# Designing a minibinder against a bacterial DRTGG domain-containing protein

Target sequence: MIKVRDIVALLEAEVLSGESKLDEEVKSVGASDMISDILALTQPGMMVLTGYTYPQVIRTALVTDLLGLIVVRGKNIAPETIAYARENDFLLLRTRSYLYSSCGKLYATGLRGSDVGK

Starting binder sequence: DEERREIVQDIISILLEFREDLEEYLKYYSENGDDPDDDPPPPSYLGLSKDSAAEILAVLNSVLDRLRRFDNPSLEDIREIIREFQEAYRRVQ

Predicted structure:
Amino acid sequence: MIKVRDIVALLEAEVLSGESKLDEEVKSVGASDMISDILALTQPGMMVLTGYTYPQVIRTALVTDLLGLIVVRGKNIAPETIAYARENDFLLLRTRSYLYSSCGKLYATGLRGSDVGK
Amino acid sequence: DEERREIVQDIISILLEFREDLEEYLKYYSENGDDPDDDPPPPSYLGLSKDSAAEILAVLNSVLDRLRRFDNPSLEDIREIIREFQEAYRRVQ
Repeated sequence: MIKVRDIVALLEAEVLSGESKLDEEVKSVGASDMISDILALTQPGMMVLTGYTYPQVIRTALVTDLLGLIVVRGKNIAPETIAYARENDFLLLRTRSYLYSSCGKLYATGLRGSDVGK
Repeated sequence: DEERREIVQDIISILLEFREDLEEYLKYYSENGDDPDDDPPPPSYLGLSKDSAAEILAVLNSVLDRLRRFDNPSLEDIREIIREFQEAYRRVQ
């Protein structure tokens, strides 16, 4: 069982919002820079790696019932996005790792995407 | 209230872009037939068959209509509508 705090340690991530969820189990992980993929292809309890940093991504994550988002490449995140995540106690992490490296590290733990086991 | 209106507006915007892609894809088939020898290849980014694309378009139109007509939906109401879209999309993959 992989918890959010394990991902934080593995990716050396900042916890920008949603600290209350550090002990939650992570069901699966996905990765996309396309907000339409996040809307269409995710499942509840999933975490998503992304380079998308505008508030629309948080709203999309809320309606898809994601556990949280992980912003890659240490990208600057608009203060309004961080504020919106905090208003909703939404789990928002940031890692300096690039997208592929982050995927690889998480995949090595046994975490899989929403398309596995269909 | 105002936050939920922003959420609904964002989701509708994303779905409308998705619908434009599907309509372009299906228009391509209607103008070129479904004989692969006669057609340029369909946009590969969708990864859907003609029949699957038509099915998803119908679900998408239903979802859009419900989101537009839903008076003051809760976050969970929105999630249920989106879950139906996601389930339909997953089925045709």

The site on the target was mostly helical, with a nonpolar patch formed by Ile35, Leu39, Ala40, Leu41, Leu62 and Val63. Around it lay the target's polar Thr42, Gln56, Arg59 and Asp65. The 93-residue minibinder covered this surface with its first and third helices.

All structures and binding effects described here were computed, not measured, and are at best reasonable guesses. Edited residues always belong to the binder, and target residues are labelled as such. The starting design served as the first lead.

## The paired contact helices

Round 1 combined Glu6Arg, Leu15Asp, Phe18Tyr and Arg79Glu. Glu6 and Arg79 had formed salt bridges with target Arg59 and Asp65, respectively, Leu15 had rested on target Leu39, and Phe18 had grazed target Ser36 and Ala40. The predicted effect on binding was strongly unfavorable. No reliable complex emerged, plausibly because both salt bridges became like-charge pairs and an aspartate faced a nonpolar surface.

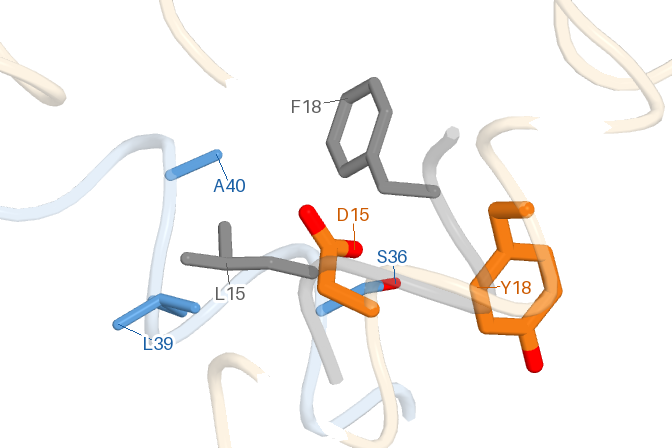
Phe18Tyr and Leu15Asp overlaid on the earlier pose near target Ser36, Leu39 and Ala40, with old side chains gray, new ones orange and target residues blue. The close-ups each come from a single predicted structure, whose polar contacts are dashed; some don't hold up in repeat predictions, and the text doesn't count them.

Round 2 introduced Glu3Arg, Ile7Val, Ile14Tyr and Ile82Val. Glu3 had hydrogen-bonded to target Tyr84 and Asn88. Ile7 had touched target Arg59, Ile14 target Ile35, Ser36, Leu39 and Gln56, and Ile82 target Leu39 and Val63. Owing to these edits, the modelled complex weakened greatly. Tyr14 kept only target Ile35 and Leu39, and Val82 only target Val63. A salt bridge from Arg3 to target Glu87 apparently could not offset the poorer packing.

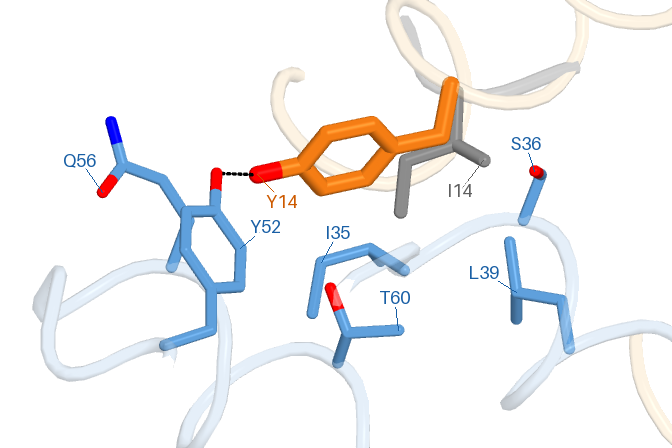
Ile14Tyr with target Ile35, Ser36, Leu39 and Gln56.

Round 3 tested Glu6Ile, Ile11Met, Phe18Ala and Glu87Asp. Glu6 had paired with target Arg59, and Ile11 had lain against target Leu39 and Val63. Phe18 had made only glancing contact, and Glu87 nothing steady. The edits were predicted to strengthen binding, and all four entered the current lead. Ile6 leaned on target Arg59 without a salt bridge, while Met11 touched target Leu39, Thr60 and Val63. The longer, flexible methionine may have filled the space better, although no edit was tested alone.

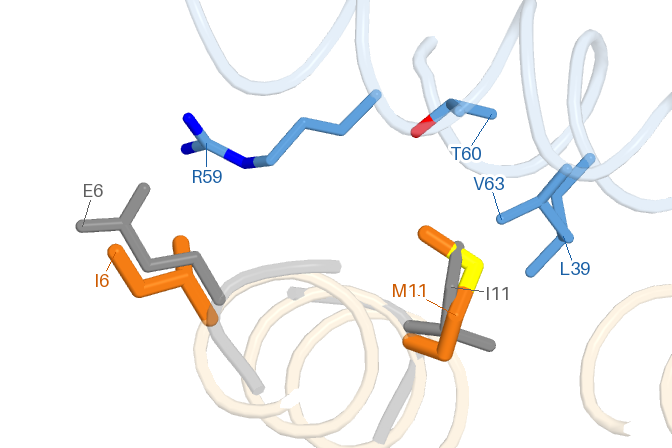
Ile11Met and Glu6Ile with target Leu39, Arg59, Thr60 and Val63.

## The loop and the polar border

Round 4 made Pro43Ala in a loop and Glu80Arg in the third helix, where neither residue had steadily touched the target. Introduced into the current lead, they produced essentially no change in predicted binding and were not kept. The replacements also made no steady contact, which probably explained the indifference.

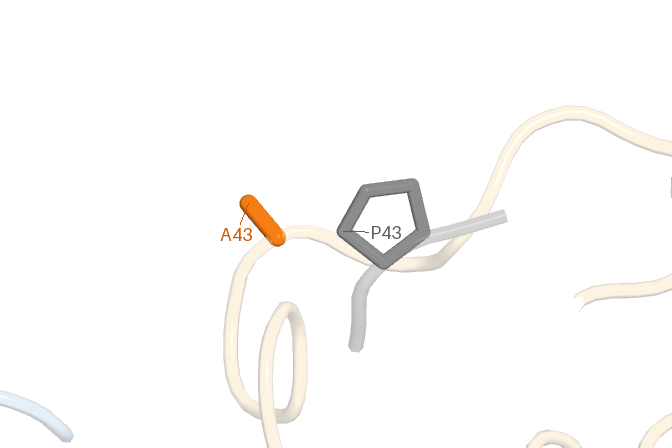
Pro43Ala, with the old binder overlaid on the new pose and no target residue close enough to draw.

Round 5 paired Glu3Pro with Asp10Tyr. Glu3 had hydrogen-bonded to target Tyr84, while Asp10 had touched target Gln56 and formed a salt bridge with target Arg59. This variant was predicted to bind far less tightly than the current lead. Pro3 lost contact, and Tyr10 touched the same neighbors but could not pair its charge with the arginine. The missing salt bridge was a likely cause, though proline may also have disturbed the helix.

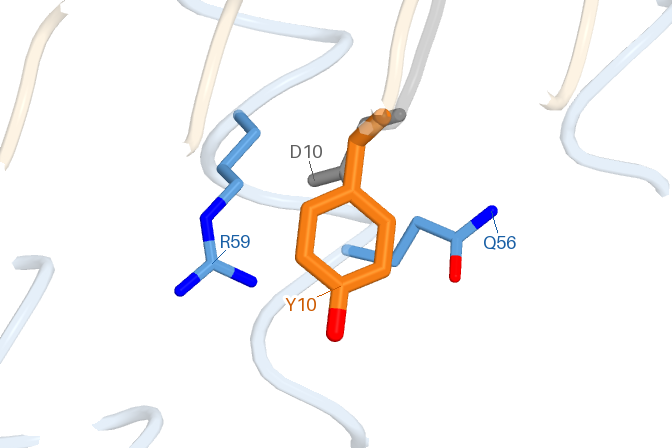
Asp10Tyr with target Gln56 and Arg59.

Round 6 tried Tyr45Asn and Tyr89Trp. In the current lead, Tyr45 had touched target Met34 and hydrogen-bonded to target Asp37, and Tyr89 had rested on target Leu41. The computed call was no real difference, so the lead stood. Asn45 lost the loop's contacts, while Trp89 reached both target Ala40 and Leu41. Either the changes offset each other or neither mattered much.

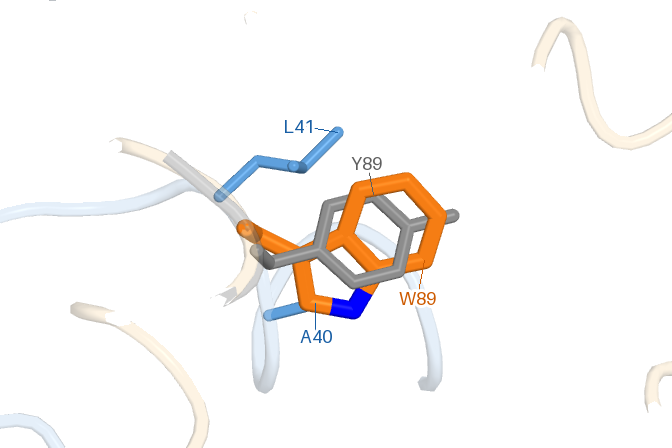
Tyr89Trp with target Ala40 and Leu41.

## Around target Arg59, Asp65 and Thr42

Round 7 combined Ile6Met, Asp10Ala, Ile14Glu and Arg79Leu. Ile6 and Asp10 had engaged target Arg59, and Ile14 had sat against target Ile35 and Leu39. Arg79 had bridged to target Asp65, hydrogen-bonded to the backbone of target Leu62 and touched target Val63. The computed verdict was strongly unfavorable. The binder had no dependable placement, probably because it lost both salt bridges and brought a charge into the nonpolar patch.

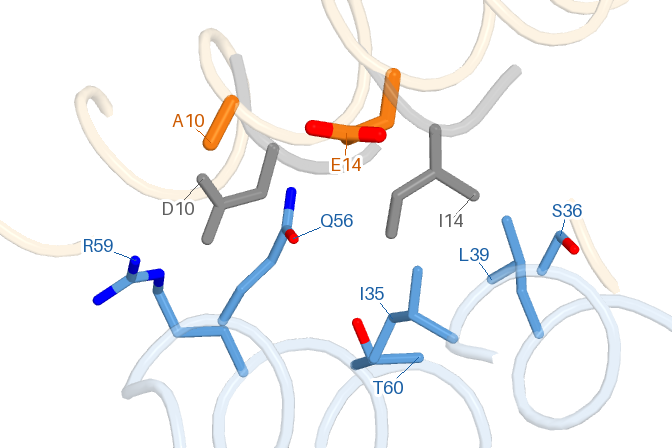
Ile14Glu and Asp10Ala overlaid on the earlier pose near target Ile35, Leu39, Gln56 and Arg59.

Round 8 made Ile6Trp and Arg79Ile, at the contact with target Arg59 and the links to target Leu62, Val63 and Asp65. With these edits, the modelled complex weakened sharply. Trp6 still touched target Arg59, but Ile79 retained only target Val63. Binder Arg83 took up a salt bridge to target Asp65 without rescuing the design, suggesting that Arg79 offered more than charge, perhaps through its backbone hydrogen bond. The bulk of Trp6 may also have contributed.

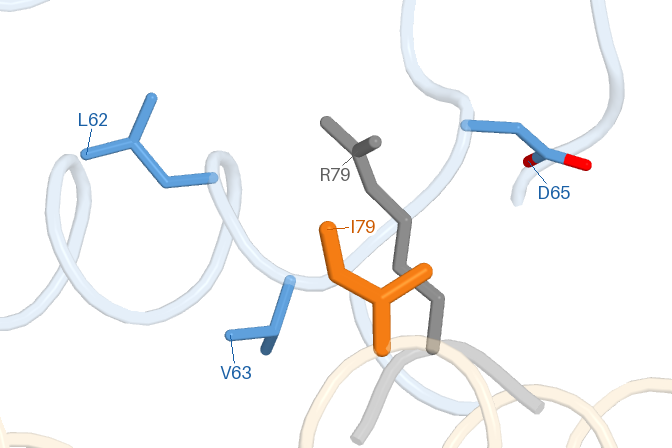
Arg79Ile with target Leu62, Val63 and Asp65.

Round 9 introduced Asp10His, Ile78Trp, Arg79Tyr and Gln86Ser. Asp10 and Arg79 had supplied the salt bridges, and Ile78 had touched target Val63. Gln86 had lain against target Ala40 and hydrogen-bonded to the backbones of target Leu39 and Thr42 and to the Thr42 side chain. The set was predicted to weaken binding severely. No credible pose remained to inspect, but lost charge pairs, a crowding tryptophan and a serine too short to reach were all possible causes.

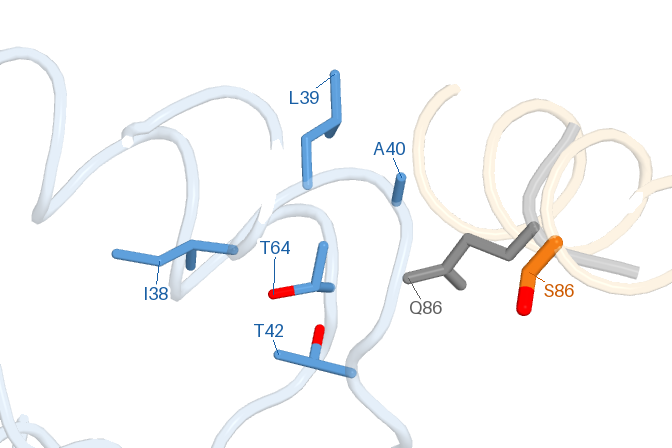
Gln86Ser overlaid on the earlier pose near target Leu39, Ala40 and Thr42.

Round 10 tested Ser13Asp, Gln86Lys, Tyr89Ala and Arg90Lys. Ser13 had lacked steady contact, Gln86 had bonded to target Leu39 and Thr42, Tyr89 had touched target Leu41, and Arg90 had brushed target Thr42, Gln43 and Lys118. Placed in the current lead, the edits produced no net change in predicted binding and were set aside. Lys86 preserved the hydrogen bonds, suggesting that another long donor could serve. Ala89 only grazed the target, so a large ring there appeared dispensable.

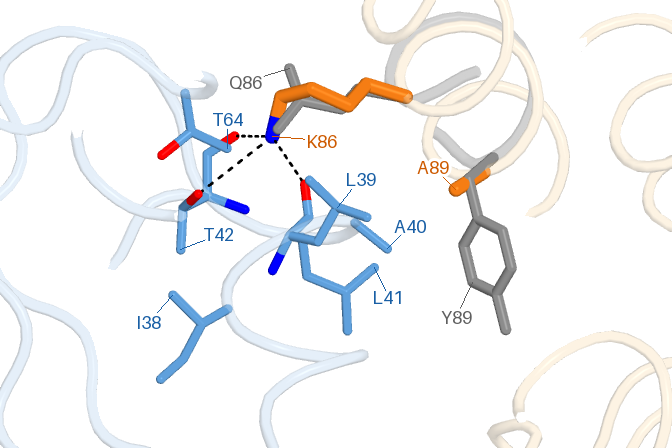
Gln86Lys and Tyr89Ala with target Leu39, Ala40, Leu41 and Thr42.

## Around target Leu39 and Val63

Round 11 combined Asp10Glu, Ile14Val, Leu75Ile and Gln93Leu. Asp10 had paired with target Arg59, Ile14 had spanned target Ile35, Ser36, Leu39 and Gln56, Leu75 had touched target Val63, and Gln93 had skimmed target Lys118. The variant was expected to bind less tightly than the current lead. Glu10 preserved the salt bridge, but Val14 no longer reached target Gln56, and binder residues 75 and 82 both lost target Val63. Even these mostly conservative edits seemed to loosen the packing.

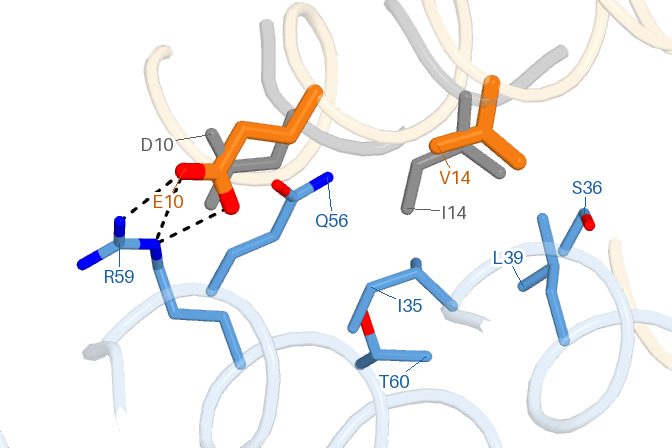
Ile14Val and Asp10Glu with target Ile35, Leu39, Gln56 and Arg59.

Round 12 made Asp10Leu, Leu46Ile, Arg79Tyr and Ile82Leu. Asp10 and Arg79 had paired with target Arg59 and Asp65, Ile82 had covered target Leu39 and Val63, and Leu46 had lacked steady contact. The computed call was far worse. The complex could not be placed reliably, as in the earlier rounds that removed both of these charges.

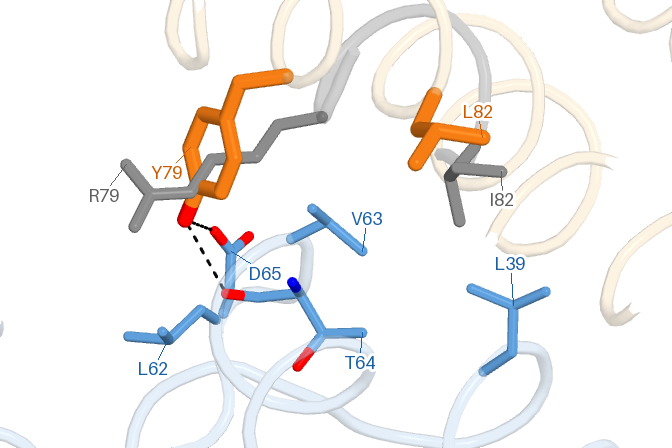
Arg79Tyr and Ile82Leu with target Leu39, Leu62, Val63 and Asp65.

Round 13 paired Met11Ser with Arg90Asn. Met11 had packed against target Leu39, Thr60 and Val63, whereas Arg90 had only brushed the target. The predicted effect was highly unfavorable. Asn90 gained a hydrogen bond to target Gln43, but Ser11 scarcely reached the patch, and binder Arg79 lost its salt bridge. The small, polar serine probably left the center of the interface underfilled.

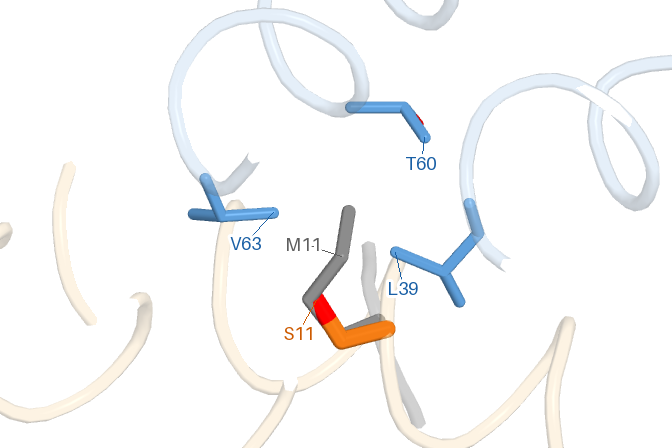
Met11Ser with target Leu39, Thr60 and Val63.

Round 14 tried Met11Thr and Gln86Leu, replacing the methionine over target Val63 and the hydrogen-bond donor to target Leu39 and Thr42. Owing to this pair, predicted binding fell steeply. No trustworthy pose was found. Threonine was probably too short, and leucine's side chain could not donate hydrogen bonds.

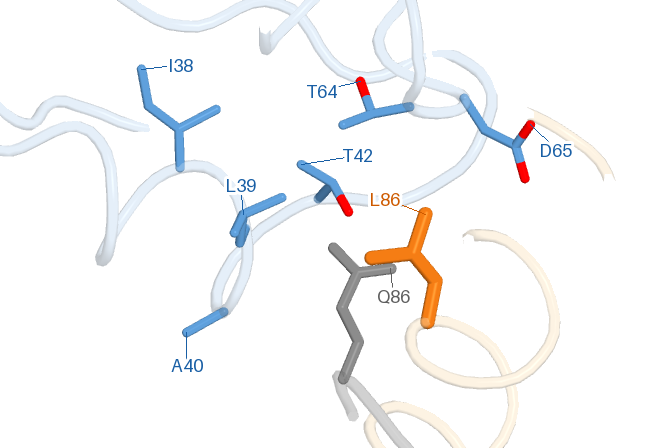
Gln86Leu with target Leu39, Ala40 and Thr42.

## The ends of the interface and the third helix

Round 15 introduced Glu3Gln and Leu46Ala. Glu3 had hydrogen-bonded to target Tyr84, and Leu46 had made no steady contact. The edits were predicted to leave binding about unchanged and were not retained. Gln3 merely grazed target Tyr84 and Glu87, so that hydrogen bond seemed expendable. In hindsight, this pointed to Asp10Tyr or the proline itself as the difficulty in round 5.

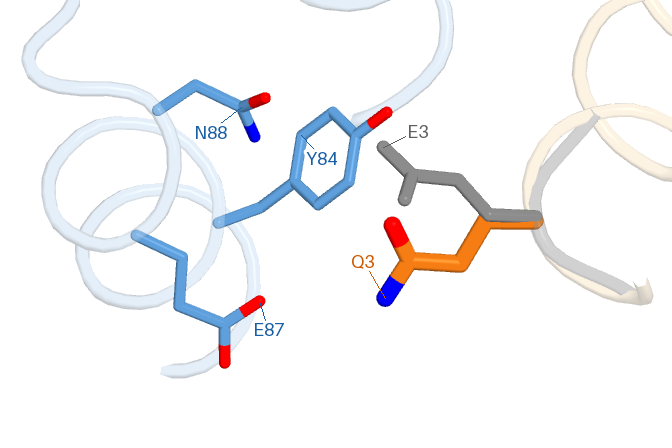
Glu3Gln with target Tyr84, Glu87 and Asn88.

Round 16 tested Lys27Ala and Tyr89His. Lys27 had made no steady contact, and Tyr89 had rested on target Leu41. Introduced into the current lead, the pair produced a gain in predicted binding, and both were carried forward. His89 touched target Ala40 as well as Leu41, while Ala27 stayed out of contact. Trp89 had reached the same residues without a net gain, so the contacts did not explain the result, and neither edit could be credited alone.

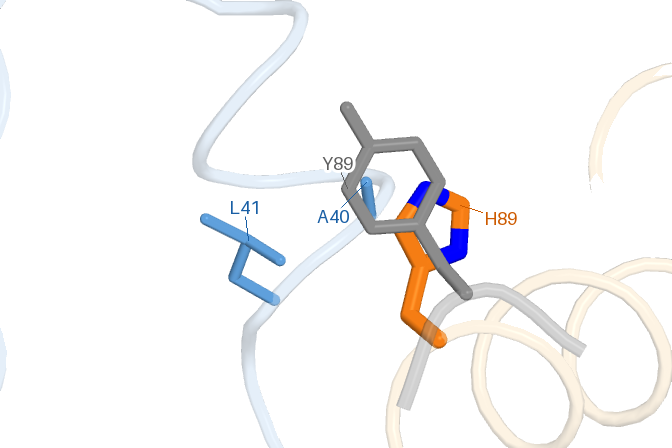
Tyr89His with target Ala40 and Leu41.

Round 17 made Ile7Val and Gln86Met. Ile7 had touched target Arg59, and Gln86 had hydrogen-bonded to target Leu39 and Thr42. The variant was predicted to bind much less tightly than the current lead. Val7 kept its contact, but Met86 lay against target Thr64 with no hydrogen bonds. Set beside the tolerated lysine, this suggested that position 86 needed a donor as well as length, although Ile7Val may have shared the blame.

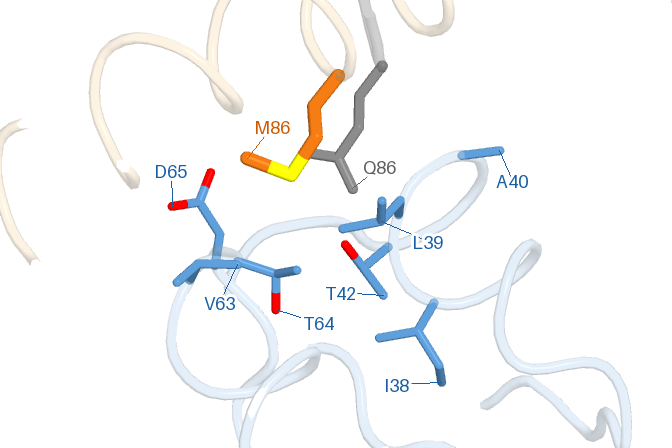
Gln86Met with target Leu39, Ala40, Thr42 and Thr64.

Round 18 combined Met11Thr, Arg79Lys, Ile82Tyr and His89Val. Met11 had touched target Thr60 and Val63, Arg79 target Leu62, Val63 and Asp65, Ile82 target Leu39 and Val63, and His89 target Ala40 and Leu41. The computed call was much worse. Thr11 and Val89 made only faint contact, and Lys79, though still positive, lost both polar links. Tyr82 gained a hydrogen bond to the backbone of target Leu39, but its bulk may have pushed neighboring residues away.

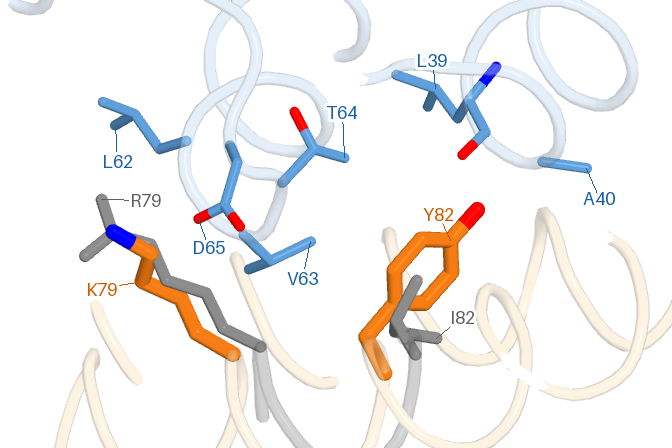
Ile82Tyr and Arg79Lys with target Leu39, Leu62, Val63 and Asp65.

Round 19 introduced Ile7Asp, Asp10Leu, Ile82Gln and Gln93Asp. Ile7 and Asp10 had engaged target Arg59, Ile82 had covered target Leu39 and Val63, and Gln93 had skimmed target Lys118. The predicted effect was strongly unfavorable. No convincing complex formed, plausibly because polar groups replaced nonpolar packing and Asp7 could not stand in for Asp10.

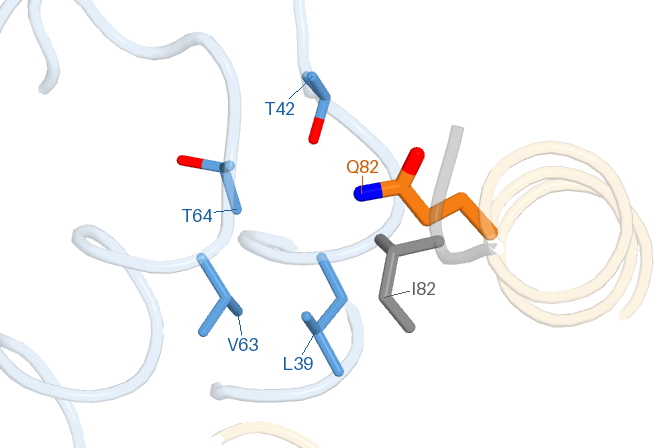
Ile82Gln with target Leu39, Thr42, Val63 and Thr64.

## The whole interface

The best design was the lead from round 16, carrying Glu6Ile, Ile11Met, Phe18Ala, Lys27Ala, Glu87Asp and Tyr89His. It was predicted to bind better than the starting design, with a confidently modelled interface.

Final binder sequence: DEERRIIVQDMISILLEAREDLEEYLAYYSENGDDPDDDPPPPSYLGLSKDSAAEILAVLNSVLDRLRRFDNPSLEDIREIIREFQDAHRRVQ

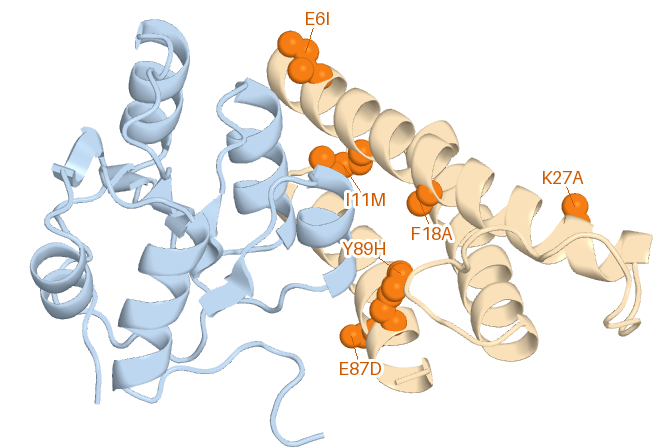
The final complex, with the target pale blue, the binder pale orange and side chains that differ from the start as orange spheres.

The predictions favored a closely fitted nonpolar center over target Ile35, Leu39 and Val63, supplied by binder Met11, Ile14, Leu15, Leu75, Ile78 and Ile82. Variants that shortened these side chains, made them polar or substituted bulky rings fared poorly, though always alongside other edits.

Around that center, the predictions favored three polar anchors on the binder: an acid at position 10 for target Arg59, arginine at 79 for target Asp65 and the Leu62 backbone, and glutamine or lysine at 86 for target Leu39 and Thr42. The rim was more forgiving, accepting isoleucine at binder position 6, glutamine at 3 and several side chains at 89, with histidine in the best design. The changes to avoid were those that set like charges together, underfilled the center or traded an anchor's polar bonds for nonpolar contact.